User: The target is an acyl-CoA thioesterase from Oceanobacillus.

Target sequence: MPYSHEVEIFVRLCETDAIGHVNNTSHFRYFEEARGKFFNVIYPDRSSSFNLIIASIKCDYKQQAFAGQILTVITNIERIGNKSFTVTQLLKSKDSQAIIAKSELVLVCYDNLKGISIPIPEQLRKNLEIQLSYN

Starting nanobody, numbered sequentially along the chain: DVQLVESGGGLVQPGGSLRLSCAASGDTVIFNSMGWYRQAPGKQRELVATISIYRNPYYADSVKGRFTISRDNAKNTVYLQMNSLRPEDTAVYYCNADYYRGLTFFLGYWGQGTLVTVSS

Predicted structure:
């Protein structure tokens, strides 16, 4: 029943700028890693030609994060269309629960062999609908 | 294209140990992440452990302290040492390898799975 949609991140020194703050490219990398793990859980049995394409991405930076912190990425489904769906991701401090960053993405289902967008496959749609019902 | 081949599964008594191996072939790309997921009958596939190209491990809470993941980048191989096995560890264990593209979210490769059974 529950899917794992939370991922812990340990912030390394190399992911920070000269004053010790996590840089913007590291935020996207944390979000990417969490999305990979999320979709490996909710859509493991997929065609080799299937892909997800980012049609748009928005990120709001709320607070700084620092080396040595443990962060959590929470991935949720916000909206489901015919060929696309909206994913939100929240980066939080594990200890304080402070919101570090929030991201919203529109993902489009795509067939690499045909070179076209496709409707959300039935099994993925069912799992996305389950995730949406728990928001 | 890329093939992931698991080995090392089997039947073991509670408290026993197994070592899983997974070798990637057919592509020279070094993966950003390699790891193990498992799926028990009637359940969702769940993350067990991953390890980055820099050998930074990540473990599910249920296996911390009992399982150890490692990788050999030269052989494109990931290993899972499973100690203090419990009946709830019974599942098919799938090797996974991921890498990311900036414009395309690439969904990773899976092996065919290796069965681990922990029972008296």
């Amino acid at each position: 029943m529950p899917y794992s949609h939370e991922v812990e991140i340990f912030v390394r020194l190399c992911e920070t700028d000269a004053i010790g703050h996590v840089n913007n490219t590291s935020h996207f990398r944390y979000f990417e890693e969490a999305r990979g793990k999320f979709f490996n859980v909710i859509y493991p049995d997929r065609s080799s030609s299937f892909n997800l394409i980012i049609a748009s991405i928005k990120c709001d930076y709320k607070q700084q994060a620092f080396a040595g912190q443990i962060l959590t990425v929470i991935t949720n489904i916000e909206r489901i269309g015919n060929k696309s769906f909206t994913v939100t991701q929240l980066l939080k401090s594990k200890d304080s629960q402070a919101i570090i960053a929030k991201s919203e993405l529109v993902l489009v289902c795509y067939d690499n062999l045909k070179g076209i967008s496709i409707p959300i496959p039935e099994q993925l749609r069912k799992n996305l609908e389950i995730q949406l019902s728990y928001n | 294209d890329v093939q992931l081949v698991e080995s090392g599964g089997g039947l073991v008594q509670p408290g026993g140990s197994l070592r899983l191996s997974c070798a990637a072939s057919g592509d020279t790309v070094i993966f950003n992440s390699m790891g193990w997921y498992r799926q028990a009958p009637g359940k969702q596939r769940e993350l067990v452990a991953t390890i980055s190209i820099y050998r930074n491990p990540y473990y599910a809470d249920s296996v911390k302290g009992r399982f150890t993941i490692s990788r050999d980048n030269a052989k494109n191989t990931v290993y899972l040492q499973m100690n203090s096995l419990r009946p709830e560890d019974t599942a098919v264990y799938y090797c996974n390898a991921d890498y990311y593209r900036g414009l395309t979210f690439f969904l990773g490769y899976w092996g065919q799975g290796t069965l681990v059974t922990v029972s008296s």

Reply: All structures and binding outcomes here are predictions, with no measurements behind them.

User: Is the nanobody a stronger binder with Asn96 to Thr and Tyr100 to Lys?

Reply: No, it is predicted to be far weaker. In the starting CDR3 loop, Asn96 hydrogen-bonds to target Asn40 and Tyr100 rests against target Glu32. The variant has no reliable placement, and either loss could be responsible.

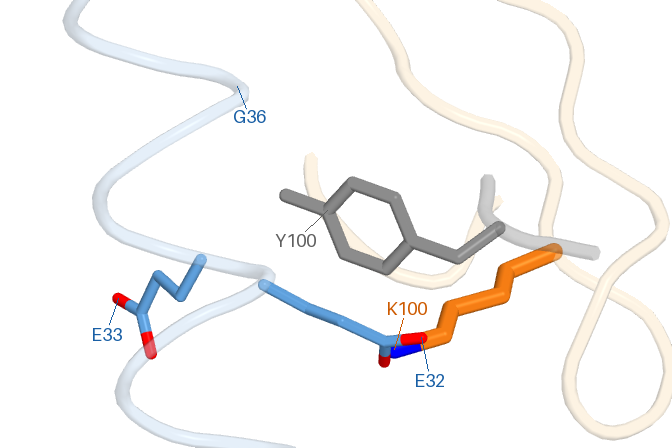
Tyr100 to Lys, overlaid on the earlier pose near target Glu32, with the old side chain gray, the new orange and target residues blue. The close-ups each come from a single predicted structure, whose polar contacts are dashed; the text goes by what most predictions agree on, which may be fewer bonds.

User: Would Tyr58 to Phe with Phe105 to Asn be an upgrade?

Reply: No, a large predicted downgrade, with no dependable pose. Tyr58 in CDR2 originally touches target Val7 and Glu8. Phe105 lies against target Arg35, Gly36, Phe39 and Leu52, a surface that small, polar Asn probably cannot cover.

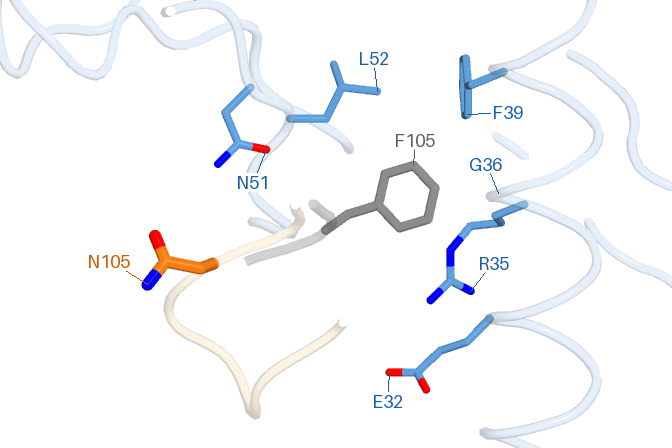
Phe105 to Asn, overlaid on the earlier pose near target Gly36, Phe39 and Leu52.

User: What do Tyr100 to Trp and Leu107 to Ile do to the complex's strength?

Reply: Nothing notable is predicted, so the start remains the current lead. Trp100 keeps the contact with target Glu32 and adds a hydrogen bond. Ile107 withdraws from target Phe39, Arg46, Phe50 and Leu52, which Leu covers. Gain and loss may cancel.

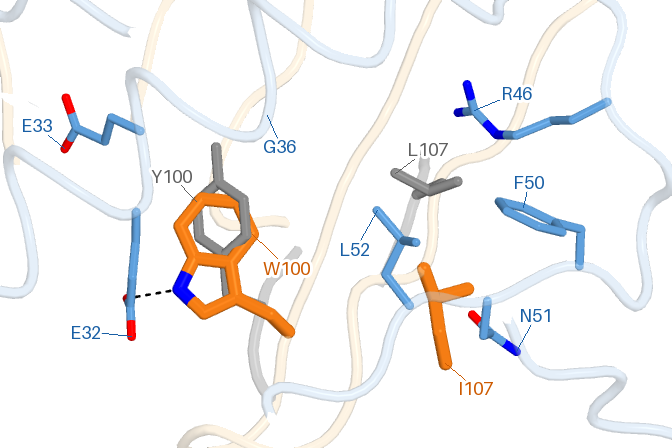
Tyr100 to Trp and Leu107 to Ile, with target Glu32, Phe50 and Leu52.

User: Do Thr104 to Asn and Leu107 to Lys make it stick better?

Reply: No, predicted binding gets worse. Asn104 loses Thr's close contact with target Asn51. Lys107 hydrogen-bonds to the backbone of target Ser48 but abandons the largely hydrophobic patch around Phe39, likely a poor home for a charge.

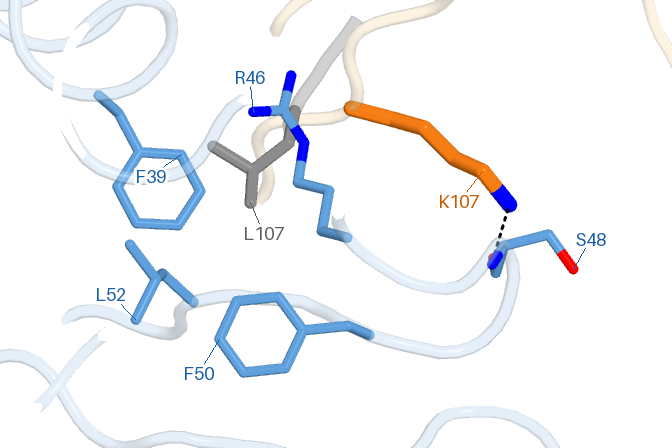
Leu107 to Lys, with target Phe39, Ser48 and Phe50.

User: Is the variant with Asn96 to Tyr and Phe106 to Thr stronger?

Reply: No, far weaker in the prediction, and its position is uncertain. Bulky Tyr may not reproduce Asn96's hydrogen bond to target Asn40. Phe106 only grazes target Asn51, so its contacts explain little.

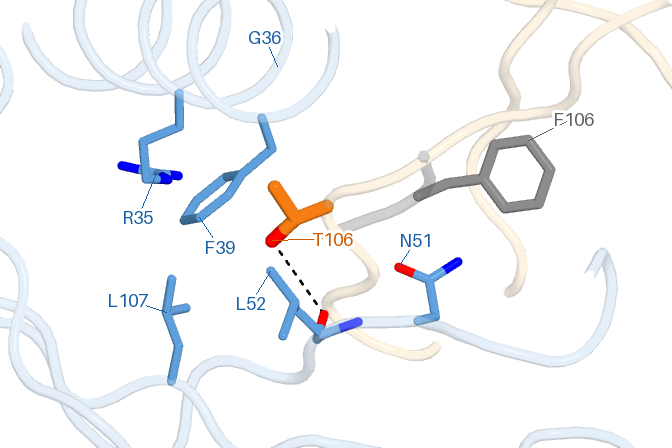
Phe106 to Thr, with target Asn51 and Leu52.

User: Suppose we swap Leu103 to Asn and Leu107 to Phe. An upgrade?

Reply: Yes, a predicted upgrade, and it becomes the current lead. Leu103 merely brushes target Ile53 and Ile54, whereas Asn103 bonds to Ile54's backbone through both its main chain and side chain, plausibly anchoring CDR3 to that strand. Phe107 covers the same patch as Leu. The pose also shifts, bringing framework Tyr37 onto target Pro44 and Arg46, so the credit cannot be divided.

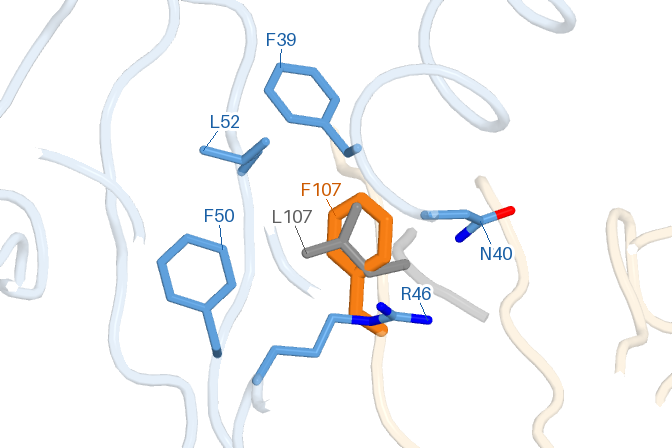
Leu107 to Phe, with target Phe39, Arg46, Phe50 and Leu52.

User: How do Phe105 to Tyr and Phe106 to Tyr affect the complex?

Reply: They are predicted to strengthen it, and both join the current lead. Tyr105 keeps the backbone pairing with target Leu52 and adds hydrogen bonds to target Arg35 and the Glu32 backbone. Tyr106 sits against target Asn51 as Phe does. The new hydroxyl at 105 seems the likelier cause, though it is not tested alone.

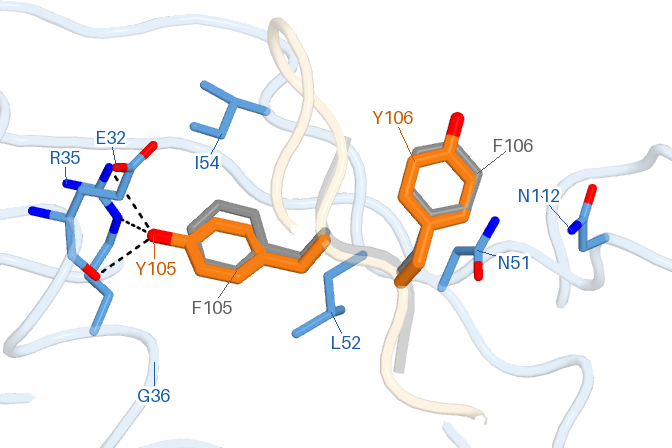
Phe105 to Tyr and Phe106 to Tyr, with target Glu32, Arg35 and Asn51.

User: Does binding improve with Thr104 to Arg and Tyr106 to Arg?

Reply: No, modelled binding is much worse. Both original residues lean on target Asn51, while the long, charged arginines hardly reach the target. The pose moves, and the nanobody's Tyr37 loses target Pro44 and Arg46.

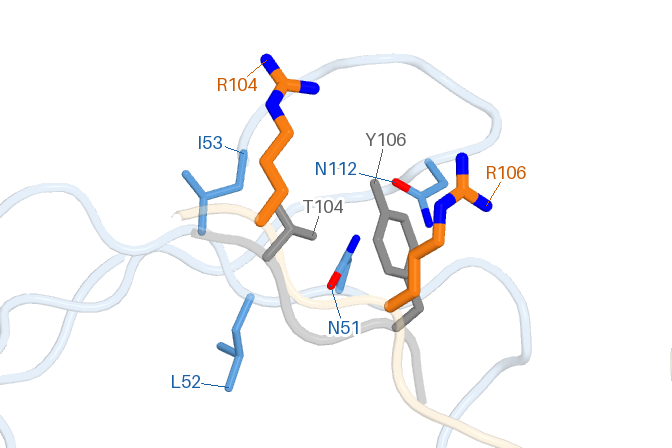
Thr104 to Arg and Tyr106 to Arg, with target Asn51, Leu52 and Ile53.

User: Do Tyr105 to Asp and Phe107 to Lys give a stronger binder?

Reply: No, a far weaker one is predicted, with no trustworthy pose. Both rings normally contact target Phe39, and putting charges against that nonpolar surface is probably costly.

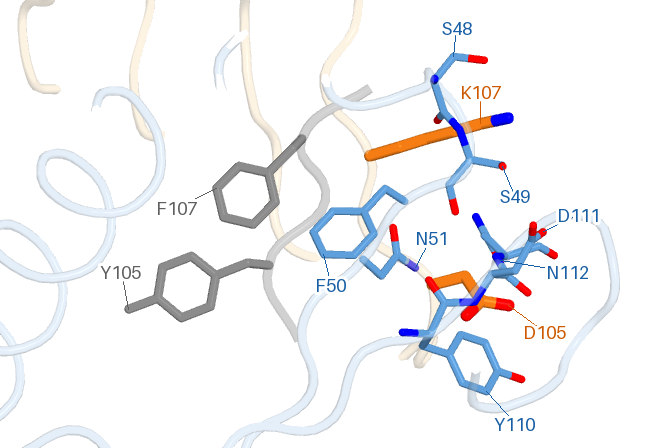
Tyr105 to Asp and Phe107 to Lys, overlaid on the earlier pose near target Phe50 and Asn51.

User: Would Ser52 to Tyr with Tyr105 to Thr be an upgrade?

Reply: No, a steep predicted downgrade. Tyr52 in CDR2 preserves Ser's hydrogen bond to target Glu33. Thr105, however, loses the ring's packing and hydrogen bonds, only skimming target Asn51 in a shifted pose. That suggests position 105 needs an aromatic side chain.

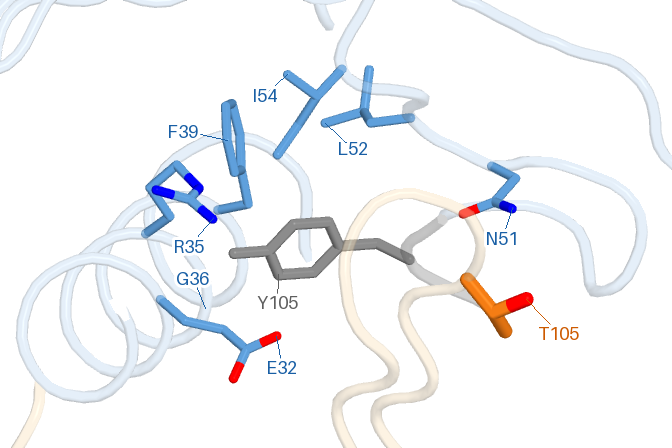
Tyr105 to Thr, with target Glu32, Arg35 and Phe39.

User: What do Thr50 to Asn and Tyr54 to Val do to the complex?

Reply: They are expected to weaken it greatly, leaving no convincing pose. In the current lead's CDR2, Thr50 touches target Asn40 and Tyr54 lies against target Arg29. Val may be too short to replace that ring.

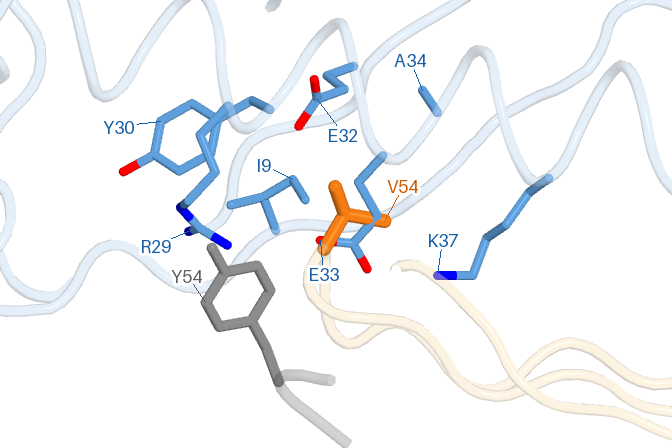
Tyr54 to Val, overlaid on the earlier pose near target Arg29 and Glu33.

User: Does it hold on better with Tyr100 to Lys and Asn103 to Gly?

Reply: No, predicted binding is far worse, and the placement is unreliable. Lys removes the ring beside target Glu32, and opposite charge evidently does not rescue this pair. Gly lacks the side chain that bonds to target Ile54 and may loosen the loop.

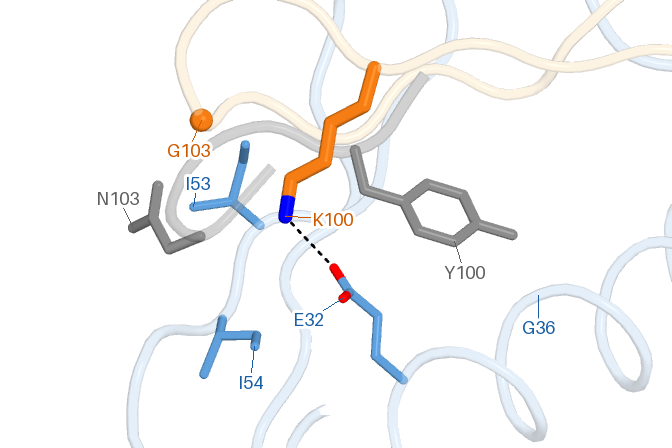
Tyr100 to Lys and Asn103 to Gly, with target Glu32 and Ile54.

User: Is it stronger with Thr50 to Asp and Tyr58 to Leu?

Reply: No, it is predicted to be weaker. Asp50 trades contact with target Asn40 for a salt bridge to Lys37. Leu58 gives up Tyr's packing on target His5, Lys37 and Val41, and the pose shifts. The salt bridge apparently cannot repay those losses.

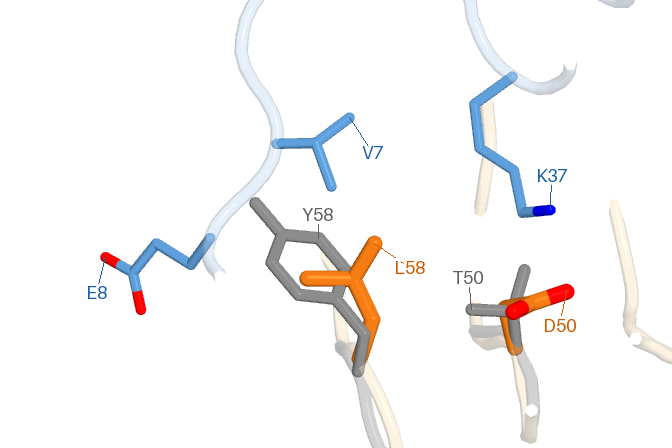
Thr50 to Asp and Tyr58 to Leu near target Val7, Glu8 and Lys37, with the old binder overlaid on the new pose.

User: Suppose we make Tyr54 to Arg and Tyr100 to Phe. Is that an upgrade?

Reply: No, a major predicted downgrade. Phe100 still rests on target Glu32. Arg54 leaves target Arg29 and forms salt bridges with Glu15 and Glu33, but sits close to the like-charged Arg12. That repulsion may contribute, as may the lost salt bridge between nanobody Asp98 and target Arg46.

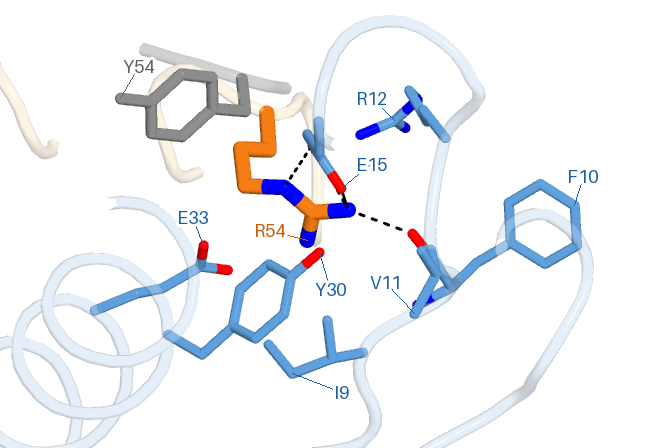
Tyr54 to Arg, with target Arg12, Glu15 and Glu33.

User: What happens to the complex with Thr104 to Val and Tyr106 to Arg?

Reply: It weakens sharply in the prediction, with no credible pose. Both replacements alter residues flanking Tyr105 and touching target Asn51. Arg106 also appears in an earlier poor round, making it a suspect, but Val's missing hydroxyl could matter too.

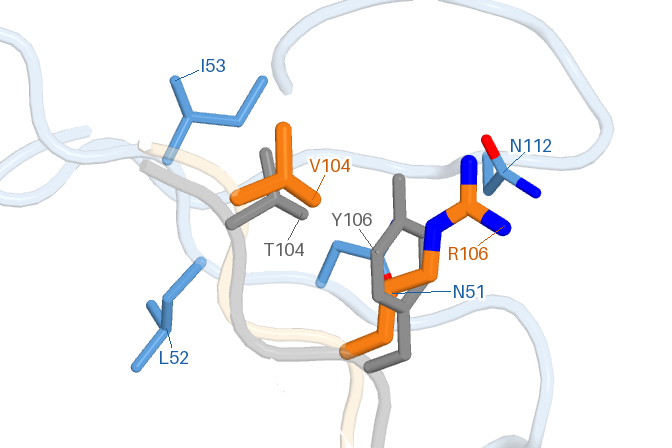
Thr104 to Val and Tyr106 to Arg, with target Asn51 and Ile53.

User: Do Pro57 to Leu and Phe107 to Leu make it stick better?

Reply: Yes, predicted binding improves, and this becomes the current lead. Pro57 scarcely meets target Lys37, while Leu57 forms a backbone hydrogen bond to it, perhaps because removing proline frees the CDR2 backbone. Leu107 keeps Phe's contacts. Framework Gln44 also gains a bond to target Gln123, and neither replacement is isolated.

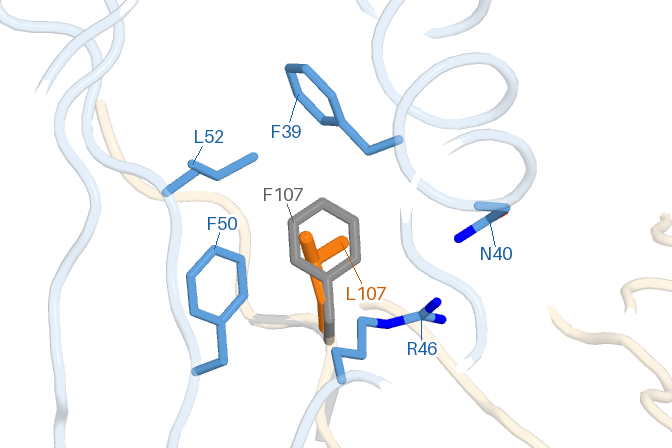
Phe107 to Leu, with target Phe39, Arg46, Phe50 and Leu52.

User: Which design is best overall?

Reply: That one, predicted to bind far better than the start, with a confidently modelled interface. It carries Pro57 to Leu, Leu103 to Asn, Phe105 to Tyr and Phe106 to Tyr, with position 107 back at Leu.

Final sequence: DVQLVESGGGLVQPGGSLRLSCAASGDTVIFNSMGWYRQAPGKQRELVATISIYRNLYYADSVKGRFTISRDNAKNTVYLQMNSLRPEDTAVYYCNADYYRGNTYYLGYWGQGTLVTVSS

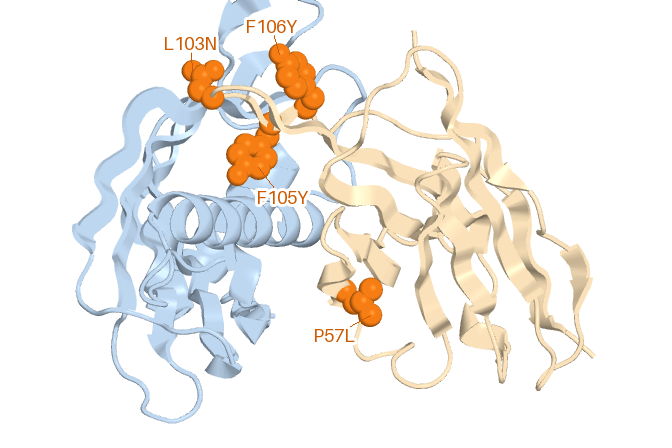
The final complex, with the target pale blue, the binder pale orange and side chains that differ from the start as orange spheres.

User: What does this target want from a binder?

Reply: The predictions favor a CDR3 that pairs with the target strand at Leu52 and Ile54 and covers the neighboring helix. On the binder, that means Asn103, an aromatic at 105, preferably Tyr, and Leu or Phe at 107 against target Phe39, Phe50 and Leu52. Thr104 and an aromatic at 106 rest on target Asn51.

The favored designs also keep binder rings at 54, 58 and 100, Leu at 57, and polar Asn96 and Asp98 near target Asn40 and Arg46. The predictions argue against shrinking those rings or placing charges at 54, 100 or 104 through 107, and new salt bridges do not guarantee a gain. Because replacements come in pairs, each single-position preference remains an inference.